Designing a minibinder for phosphoglycerate mutase

The target is 2,3-diphosphoglycerate-dependent phosphoglycerate mutase.

Target sequence: METKIIYYVHGTTYDNATKKCSGWKQVELNDLGKEQAVNLGKNTPYKFDVLFTSDLIRAKESAKLAFPEFKAIEDNRLRECNYGDLDGGDKNQVIYEEHIETPFPNGESLQDVEKRIREFLKYVNENYQGKTIGIIAHRAPQLAIEVITKHISWEEANANDWRKTGAWQPGWEYSFKDIDLD

Starting binder sequence: QDDEIDDDEVNDAGWLIYMYLDKDIPNTEEGRKKIQETLKKLAEMTKKEREKFLEELWKEIKARQ

In silico complex, binder last:
Amino acid sequence: METKIIYYVHGTTYDNATKKCSGWKQVELNDLGKEQAVNLGKNTPYKFDVLFTSDLIRAKESAKLAFPEFKAIEDNRLRECNYGDLDGGDKNQVIYEEHIETPFPNGESLQDVEKRIREFLKYVNENYQGKTIGIIAHRAPQLAIEVITKHISWEEANANDWRKTGAWQPGWEYSFKDIDLD
Amino acid sequence: QDDEIDDDEVNDAGWLIYMYLDKDIPNTEEGRKKIQETLKKLAEMTKKEREKFLEELWKEIKARQ
């Protein structure tokens, strides 16, 4: 059976506004980010049956503002990549292409993120069959979903990141079958 | 360089253009094309030109509320 995902990114944070990377650092939405989340909920054309977020406050706050009618399910497998020693620092030091296999110092690699996202996708495929899954989360989890569901390399996913190409959307549709997860 | 659009700007600009468009249009193929074409134009501007454009867009959004 096919599982459908509607993926959203969280609203802008104080760290985004100051060109810092956040990883697992807890950082709140700024005023613009709160407006983005409210607008997302008002204008999204997508419907979903259950909503997941990471357990990071910026994702939870975005979900509460965008979809107050949902009791979002927090799942730490949806966290942003752990940038380790770089967390909270200059975002320009976070170079995804250098950390596909090699973890960030005291953090995760992109392949580590892919592993936990694959486990999350297996979980929802097994437990939410026939449902459309809403997700509010982060950069690395989205790229991992691209790798897994489209069967592309991390090099290709990084090159096609909408943040680099300008292919911004208010939400992204993904679909996959059980066989895509192996 | 200093005028090169970065990922936070792409995200913020995408949101502002989306919020500016009529509710029904931005979620159509036409609306997504307008967002992405406008982002392409912004990437060709200087940083100061982009900031002015987005500031004016934000003012218009707020005036509608």

All structures and outcomes here are computed predictions, with no measured affinities behind them.

Problem: What happens when the starting binder receives D7P/N11F/K34I?

Solution: The variant ranks higher and becomes the best design so far. In the binder's first helix, Asn11 lay against the target's Trp162 and hydrogen-bonded to Trp168. Phe11 keeps Trp162, bonds to Trp168 through the backbone, and also reaches Val9 and Gly11, a largely nonpolar patch that plausibly suits a ring. Pro7 gives up Asp7's salt bridges to the target's Lys91 and Arg139 but still rests on Arg163. Position 34 makes no lasting contact before or after. All three substitutions carry forward, their separate contributions unknown.

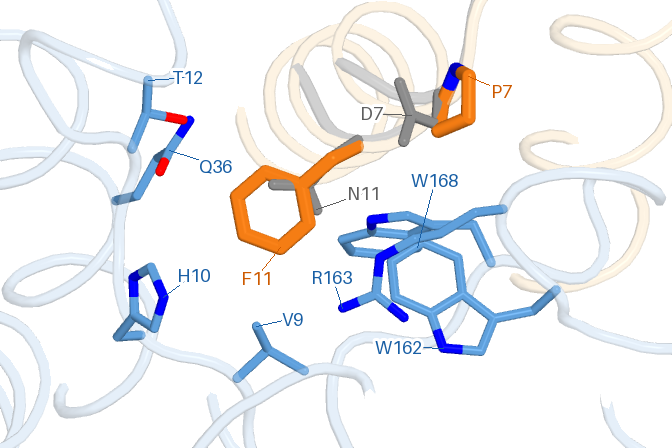
N11F and D7P near the target's Val9, Trp162, Arg163 and Trp168, with old side chains gray, new ones orange and target residues blue. Throughout, dashed lines are the polar contacts of just the one model drawn; the text counts only contacts that most of the models share.

Problem: How does the best design so far respond to D12A/W15F/R32E?

Solution: The predicted effect is strongly negative. The binder's Asp12 hydrogen-bonded to the target's Thr12 and Gln36, which alanine only grazes. Phe15 retains Trp15's contacts with the target's Gln36, Leu40 and Trp168, and trades Asn39 for Val9. In the second helix, Glu32 merely brushes the target's Gln169, where Arg32 had packed. The missing hydrogen bonds are a reasonable suspect, though any of these substitutions could contribute.

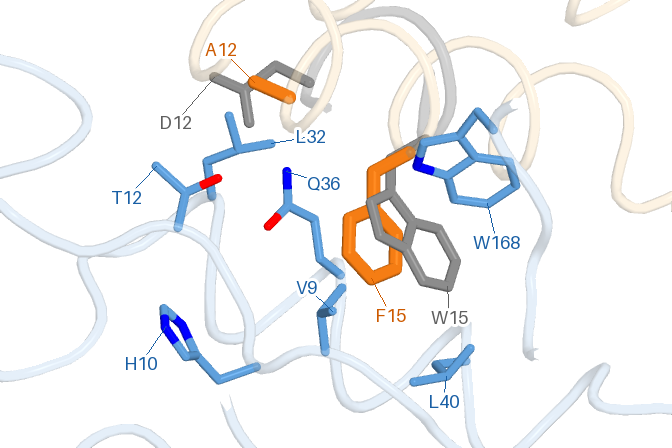
W15F and D12A beside the target's Thr12, Gln36, Leu40 and Trp168.

Problem: What should we expect from K23F/L39N/Q65D?

Solution: This variant ranks much lower, and no reliable bound arrangement emerges. The binder's Leu39, in the second helix, had rested on the target's Gly166 and Trp168, a setting that polar asparagine may suit poorly. Its loop residue Lys23 had no stable contact, and its terminal Gln65 only skimmed the target's Glu35. Without a trustworthy pose, the cause stays uncertain.

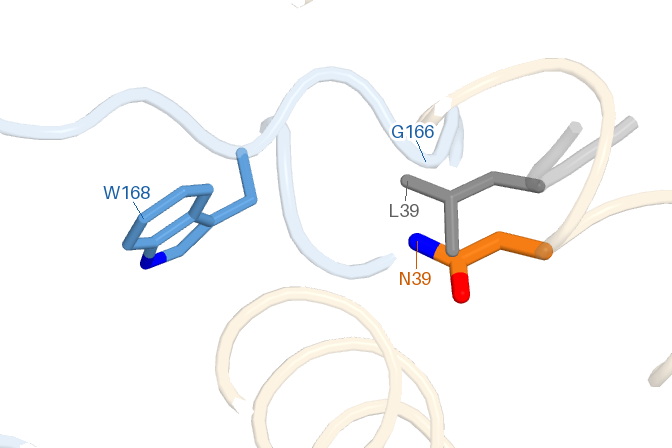
L39N with the target's Gly166 and Trp168.

Problem: Where does D12N/K62E/Q65V leave the design?

Solution: It is predicted to diminish binding sharply. The binder's Asn12 preserves the hydrogen bonds to the target's Thr12 and Gln36, but lacks aspartate's charge and its packing against Thr12 and Leu32. Near the binder's C-terminus, Glu62 and Val65 lose their predecessors' faint contacts with the target's Glu35, and Glu62 might be repelled by it. Keeping the hydrogen bonds at position 12 is not enough to protect this combination.

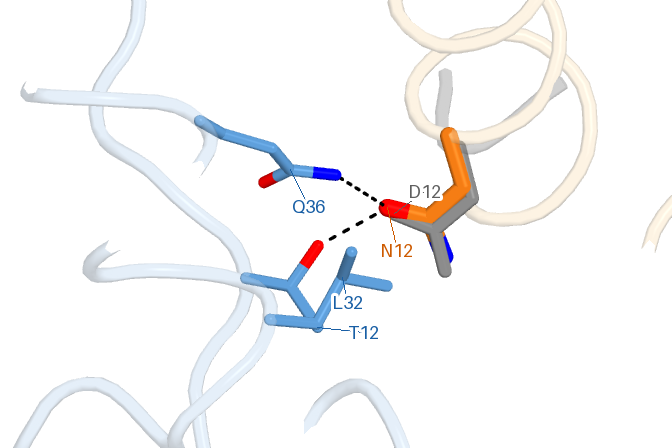
D12N among the target's Thr12, Leu32 and Gln36.

Problem: What does L54A do in the binder's third helix?

Solution: It is predicted to be very harmful, leaving the binder's placement on the target uncertain. Leu54 had no persistent target contact, so the interface offers no explanation. Perhaps leucine helps hold the binder's helices together, and the smaller alanine leaves a cavity.

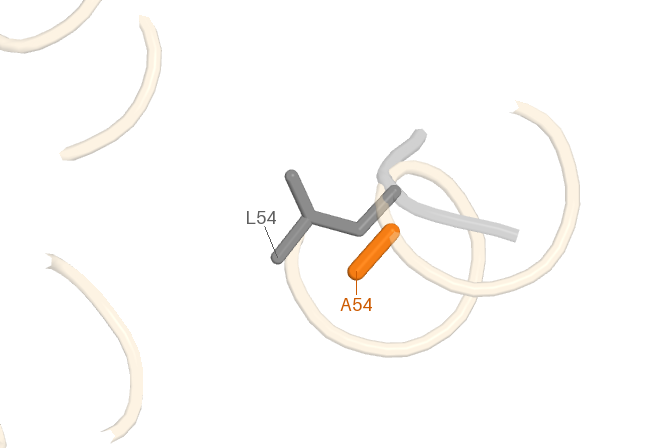
L54A, with no target residue near enough to draw.

Problem: How does V10A/F11L/Y18H, all in the first helix, fare?

Solution: The variant ranks far lower. The binder's Ala10 loses valine's packing on the target's Trp162 and Arg163. Leu11 touches those residues, but gives up Val9, Gly11 and the backbone bond to Trp168. His18 stays against the target's Trp168 and Pro170 while losing tyrosine's packing and hydrogen bond at Asn43. Although the binder's Trp15 picks up Val9 and Gly11, three smaller side chains together seem to fill this surface less well.

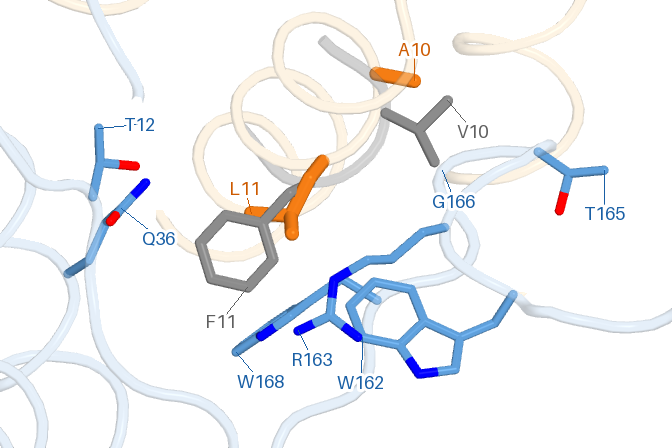
F11L and V10A near the target's Trp162, Arg163, Gly166 and Trp168.

Problem: What follows from D22P, in the loop after the binder's first helix?

Solution: The substitution is predicted to be helpful, and Pro22 joins the best design so far. Neither aspartate nor proline makes a lasting target contact here. Proline restricts the backbone, so it may steady the loop in a useful shape, but the contacts cannot confirm that.

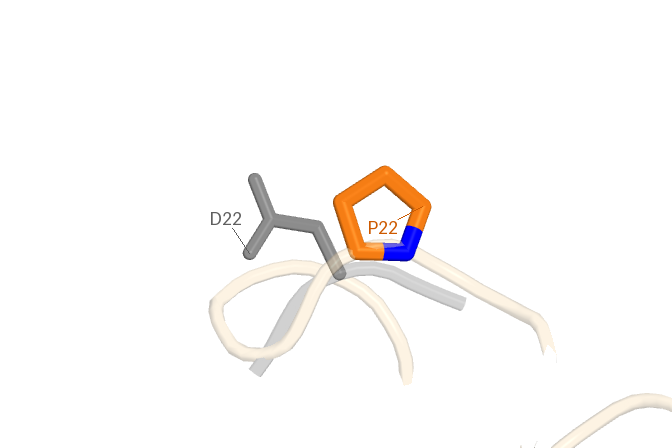
D22P, with no target residue within drawing range.

Problem: What about K23E, at the next position in that loop?

Solution: The predicted effect is large and negative, and the complex has no dependable pose. The binder's Lys23 was not steadily touching the target, so no lost contact accounts for this charge reversal's result. Lysine stays for now.

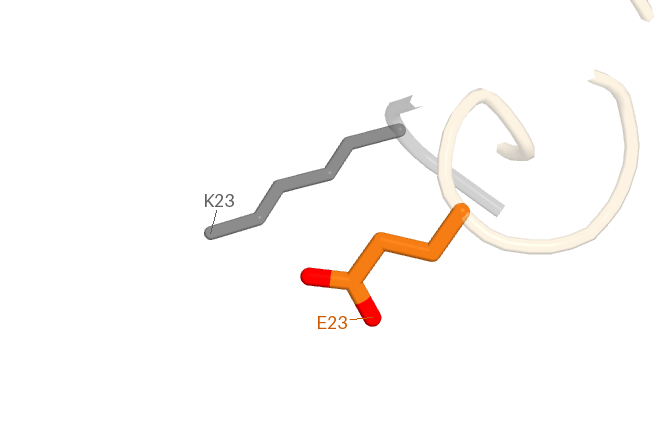
K23E laid onto the earlier design's pose, with no target residue close enough to show.

Problem: What happens with Y20V/K23E/I61V?

Solution: The combination is predicted to boost binding, and all three substitutions enter the best design so far. Binder positions 20 and 23 remain without steady target contacts, while Val61, in the third helix, packs against the target's Glu35 as Ile61 did not. The binder's Leu16, Met19 and Trp58 gain contacts with the target's Leu32, Gln36 and Asp31, respectively, while its Phe11 and Leu39 lose their links to Trp168. The smaller valines may let the helices settle differently. Since K23E alone ranks far lower, its effect apparently depends on the accompanying substitutions.

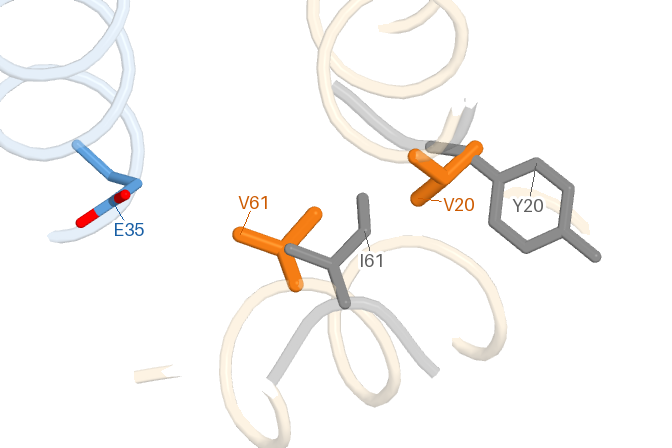
I61V and Y20V, shown with the target's Glu35.

Problem: How does the design take D8N/V10Q/N27L?

Solution: It ranks much lower. The binder's Asn8 still touches the target's Asn16 but, being neutral, loses the salt bridge to Lys91. Polar Gln10 only brushes the target's Trp162, Arg163 and Gly166, where valine sat snugly. In the loop, Leu27 cannot reproduce asparagine's hydrogen bond to the backbone of the target's Asn43, and moves from Pro45 to Pro170. The binder's Tyr18 loses its bond to Asn43 too. Any of these losses could matter.

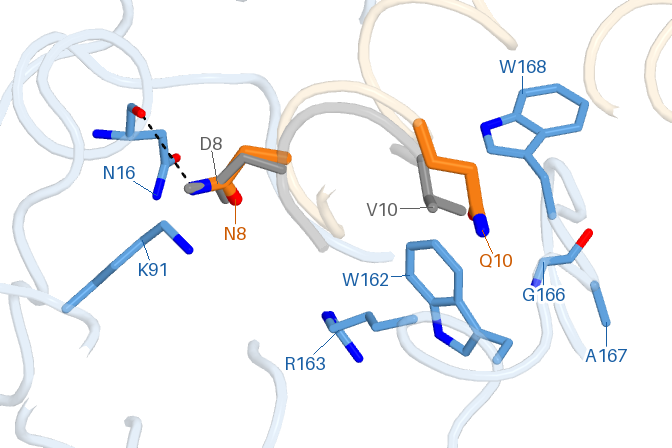
V10Q and D8N near the target's Asn16, Lys91, Trp162, Arg163 and Gly166.

Problem: What is the effect of W58S in the third helix?

Solution: It is predicted to be severely harmful. The binder's Trp58 covered Asp31, Leu32 and Glu35 on a target helix, and serine keeps none of those contacts. The binder's Leu16 and Met19 also lose packing on that helix, and gains elsewhere do not compensate. The broad ring probably both covers the target and supports neighbouring binder side chains.

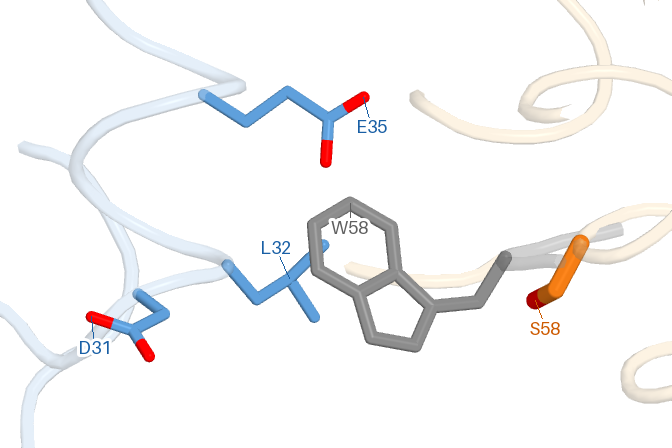
W58S opposite the target's Asp31, Leu32 and Glu35.

Problem: How does P7E/V10I/Q65K compare with the best design so far?

Solution: It is predicted to be harmless but no improvement, and is not carried forward. The binder's Glu7 keeps the contact with the target's Arg163 and adds a salt bridge to Lys91. Ile10, branched and nonpolar like valine, holds Trp162 and Gly166 but loses Arg163. Lys65 replaces a hydrogen bond to the target's Glu35 with packing and a salt bridge. Such ion pairs may gain little when water competes for the charges.

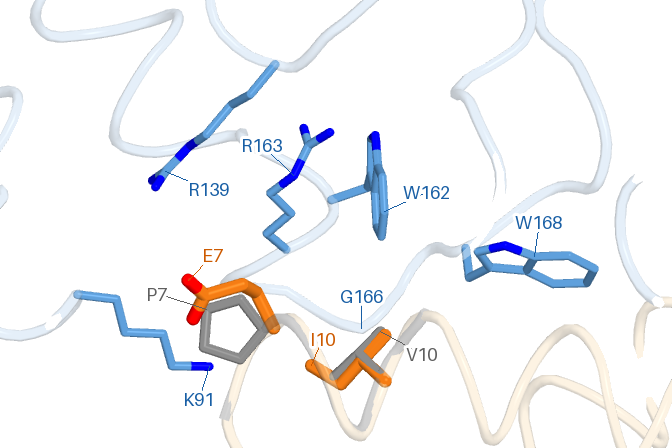
V10I and P7E with the target's Lys91, Arg163, Trp162 and Gly166.

Problem: What does L16I do in the first helix?

Solution: The variant ranks lower. The binder's Leu16 lay against the target's Leu32, a contact isoleucine does not maintain. The binder's Met19 also loses the target's Glu35 and Gln36, and Trp58 loses Asp31, though Phe11 regains its backbone bond to Trp168. Isoleucine is the same size as leucine but branches nearer the backbone, so shape is the likely issue.

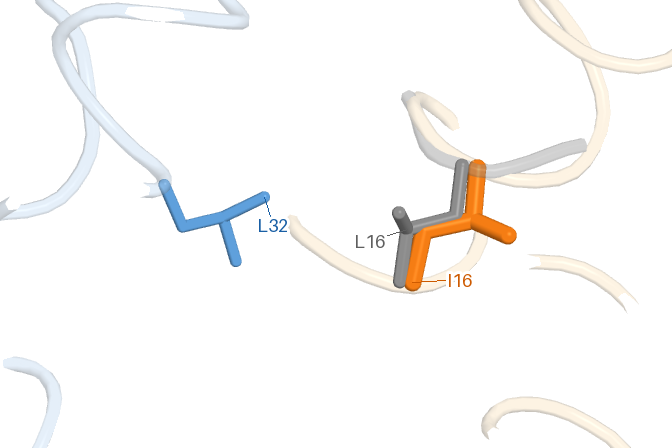
L16I next to the target's Leu32.

Problem: And Y18L, further along that helix?

Solution: This is predicted to diminish binding greatly. The binder's Tyr18 spanned the target's Asn43, Trp168 and Pro170 and hydrogen-bonded to the Asn43 backbone. Leucine retains only Pro170. The site appears to favor a long aromatic side chain with a polar tip, which also fits the shorter histidine's failure to reach Asn43.

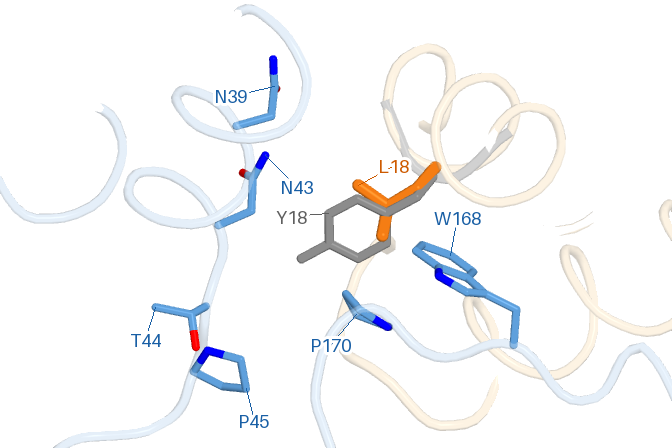
Y18L among the target's Asn43, Trp168 and Pro170.

Problem: What comes of F11L/W15F/M19I?

Solution: The predicted effect is heavily negative. The binder's Leu11 keeps the target's Trp162 but loses Val9 and Gly11. Phe15 lets go of Asn39 and Pro170, and Ile19 keeps Asn39 without methionine's reach to Glu35 and Gln36. Each replacement is still hydrophobic yet covers less of the target, suggesting that reach matters along this helix. F11L and W15F each recur in a much lower-ranking variant here, though neither is tested alone.

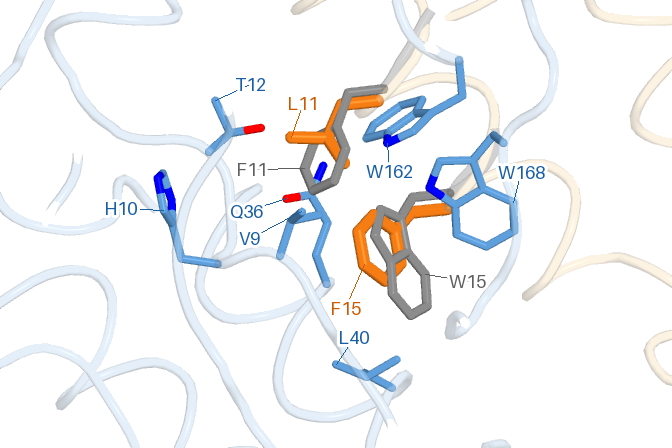
W15F and F11L near the target's Val9, Gln36, Leu40, Trp162 and Trp168.

Problem: What does P7Y/D8E/Q36L bring?

Solution: The ranking is essentially unchanged, and the best design so far stands. The binder's Tyr7 extends from the target's Arg163 to Arg139 and Lys164, while Glu8 preserves the Asn16 contact and the Lys91 salt bridge. In the binder's second helix, Leu36 exchanges a hydrogen bond to the target's Trp168 backbone for packing on Ala167. These positions may be tolerant, or gains and losses may cancel.

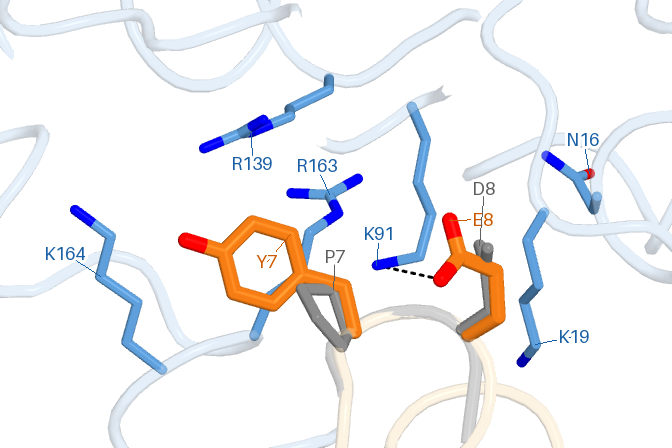
D8E and P7Y beside the target's Asn16, Lys91, Arg139, Arg163 and Lys164.

The best design overall carries D7P/N11F/Y20V/D22P/K23E/K34I/I61V. It ranks far higher than the start, and its interface is predicted with confidence.

Final binder sequence: QDDEIDPDEVFDAGWLIYMVLPEDIPNTEEGRKIIQETLKKLAEMTKKEREKFLEELWKEVKARQ

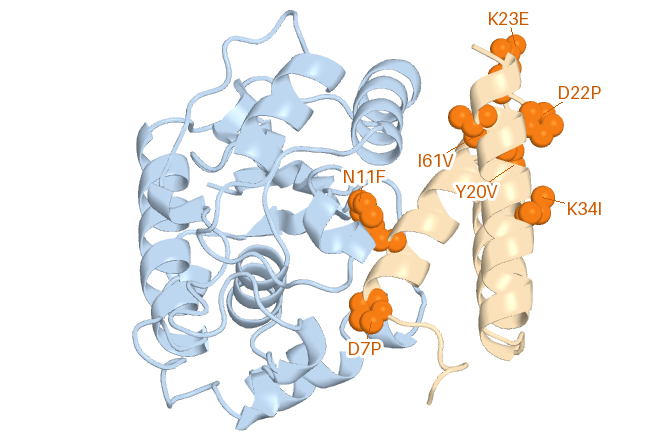
The final complex, with the target pale blue, the binder pale orange and side chains that differ from the start as orange spheres.

For this target, the predictions favor a first helix bearing large, well-fitted side chains, supported by the third helix. Single substitutions give the clearest evidence: the binder's Tyr18 against the target's Asn43, Trp168 and Pro170, Trp58 over Asp31, Leu32 and Glu35, and Leu16 against Leu32.

Combined substitutions suggest, less firmly, keeping the binder's Phe11 over the target's Val9, Gly11 and Trp162, Trp15 against Leu40 and Trp168, and Met19 along Glu35, Gln36 and Asn39. They also favor valine or isoleucine at binder position 10, an acid at 8 facing the target's Lys91, aspartate at 12 for Thr12 and Gln36, and asparagine at 27 for the Asn43 backbone. Binder positions 7 and 65 seem more accommodating.

The predictions argue against shrinking the aromatic residues, assuming that similar hydrophobic side chains are interchangeable, or counting on extra salt bridges. They also favor retaining the binder's Leu54 and Pro22, which affect the ranking without steadily touching the target.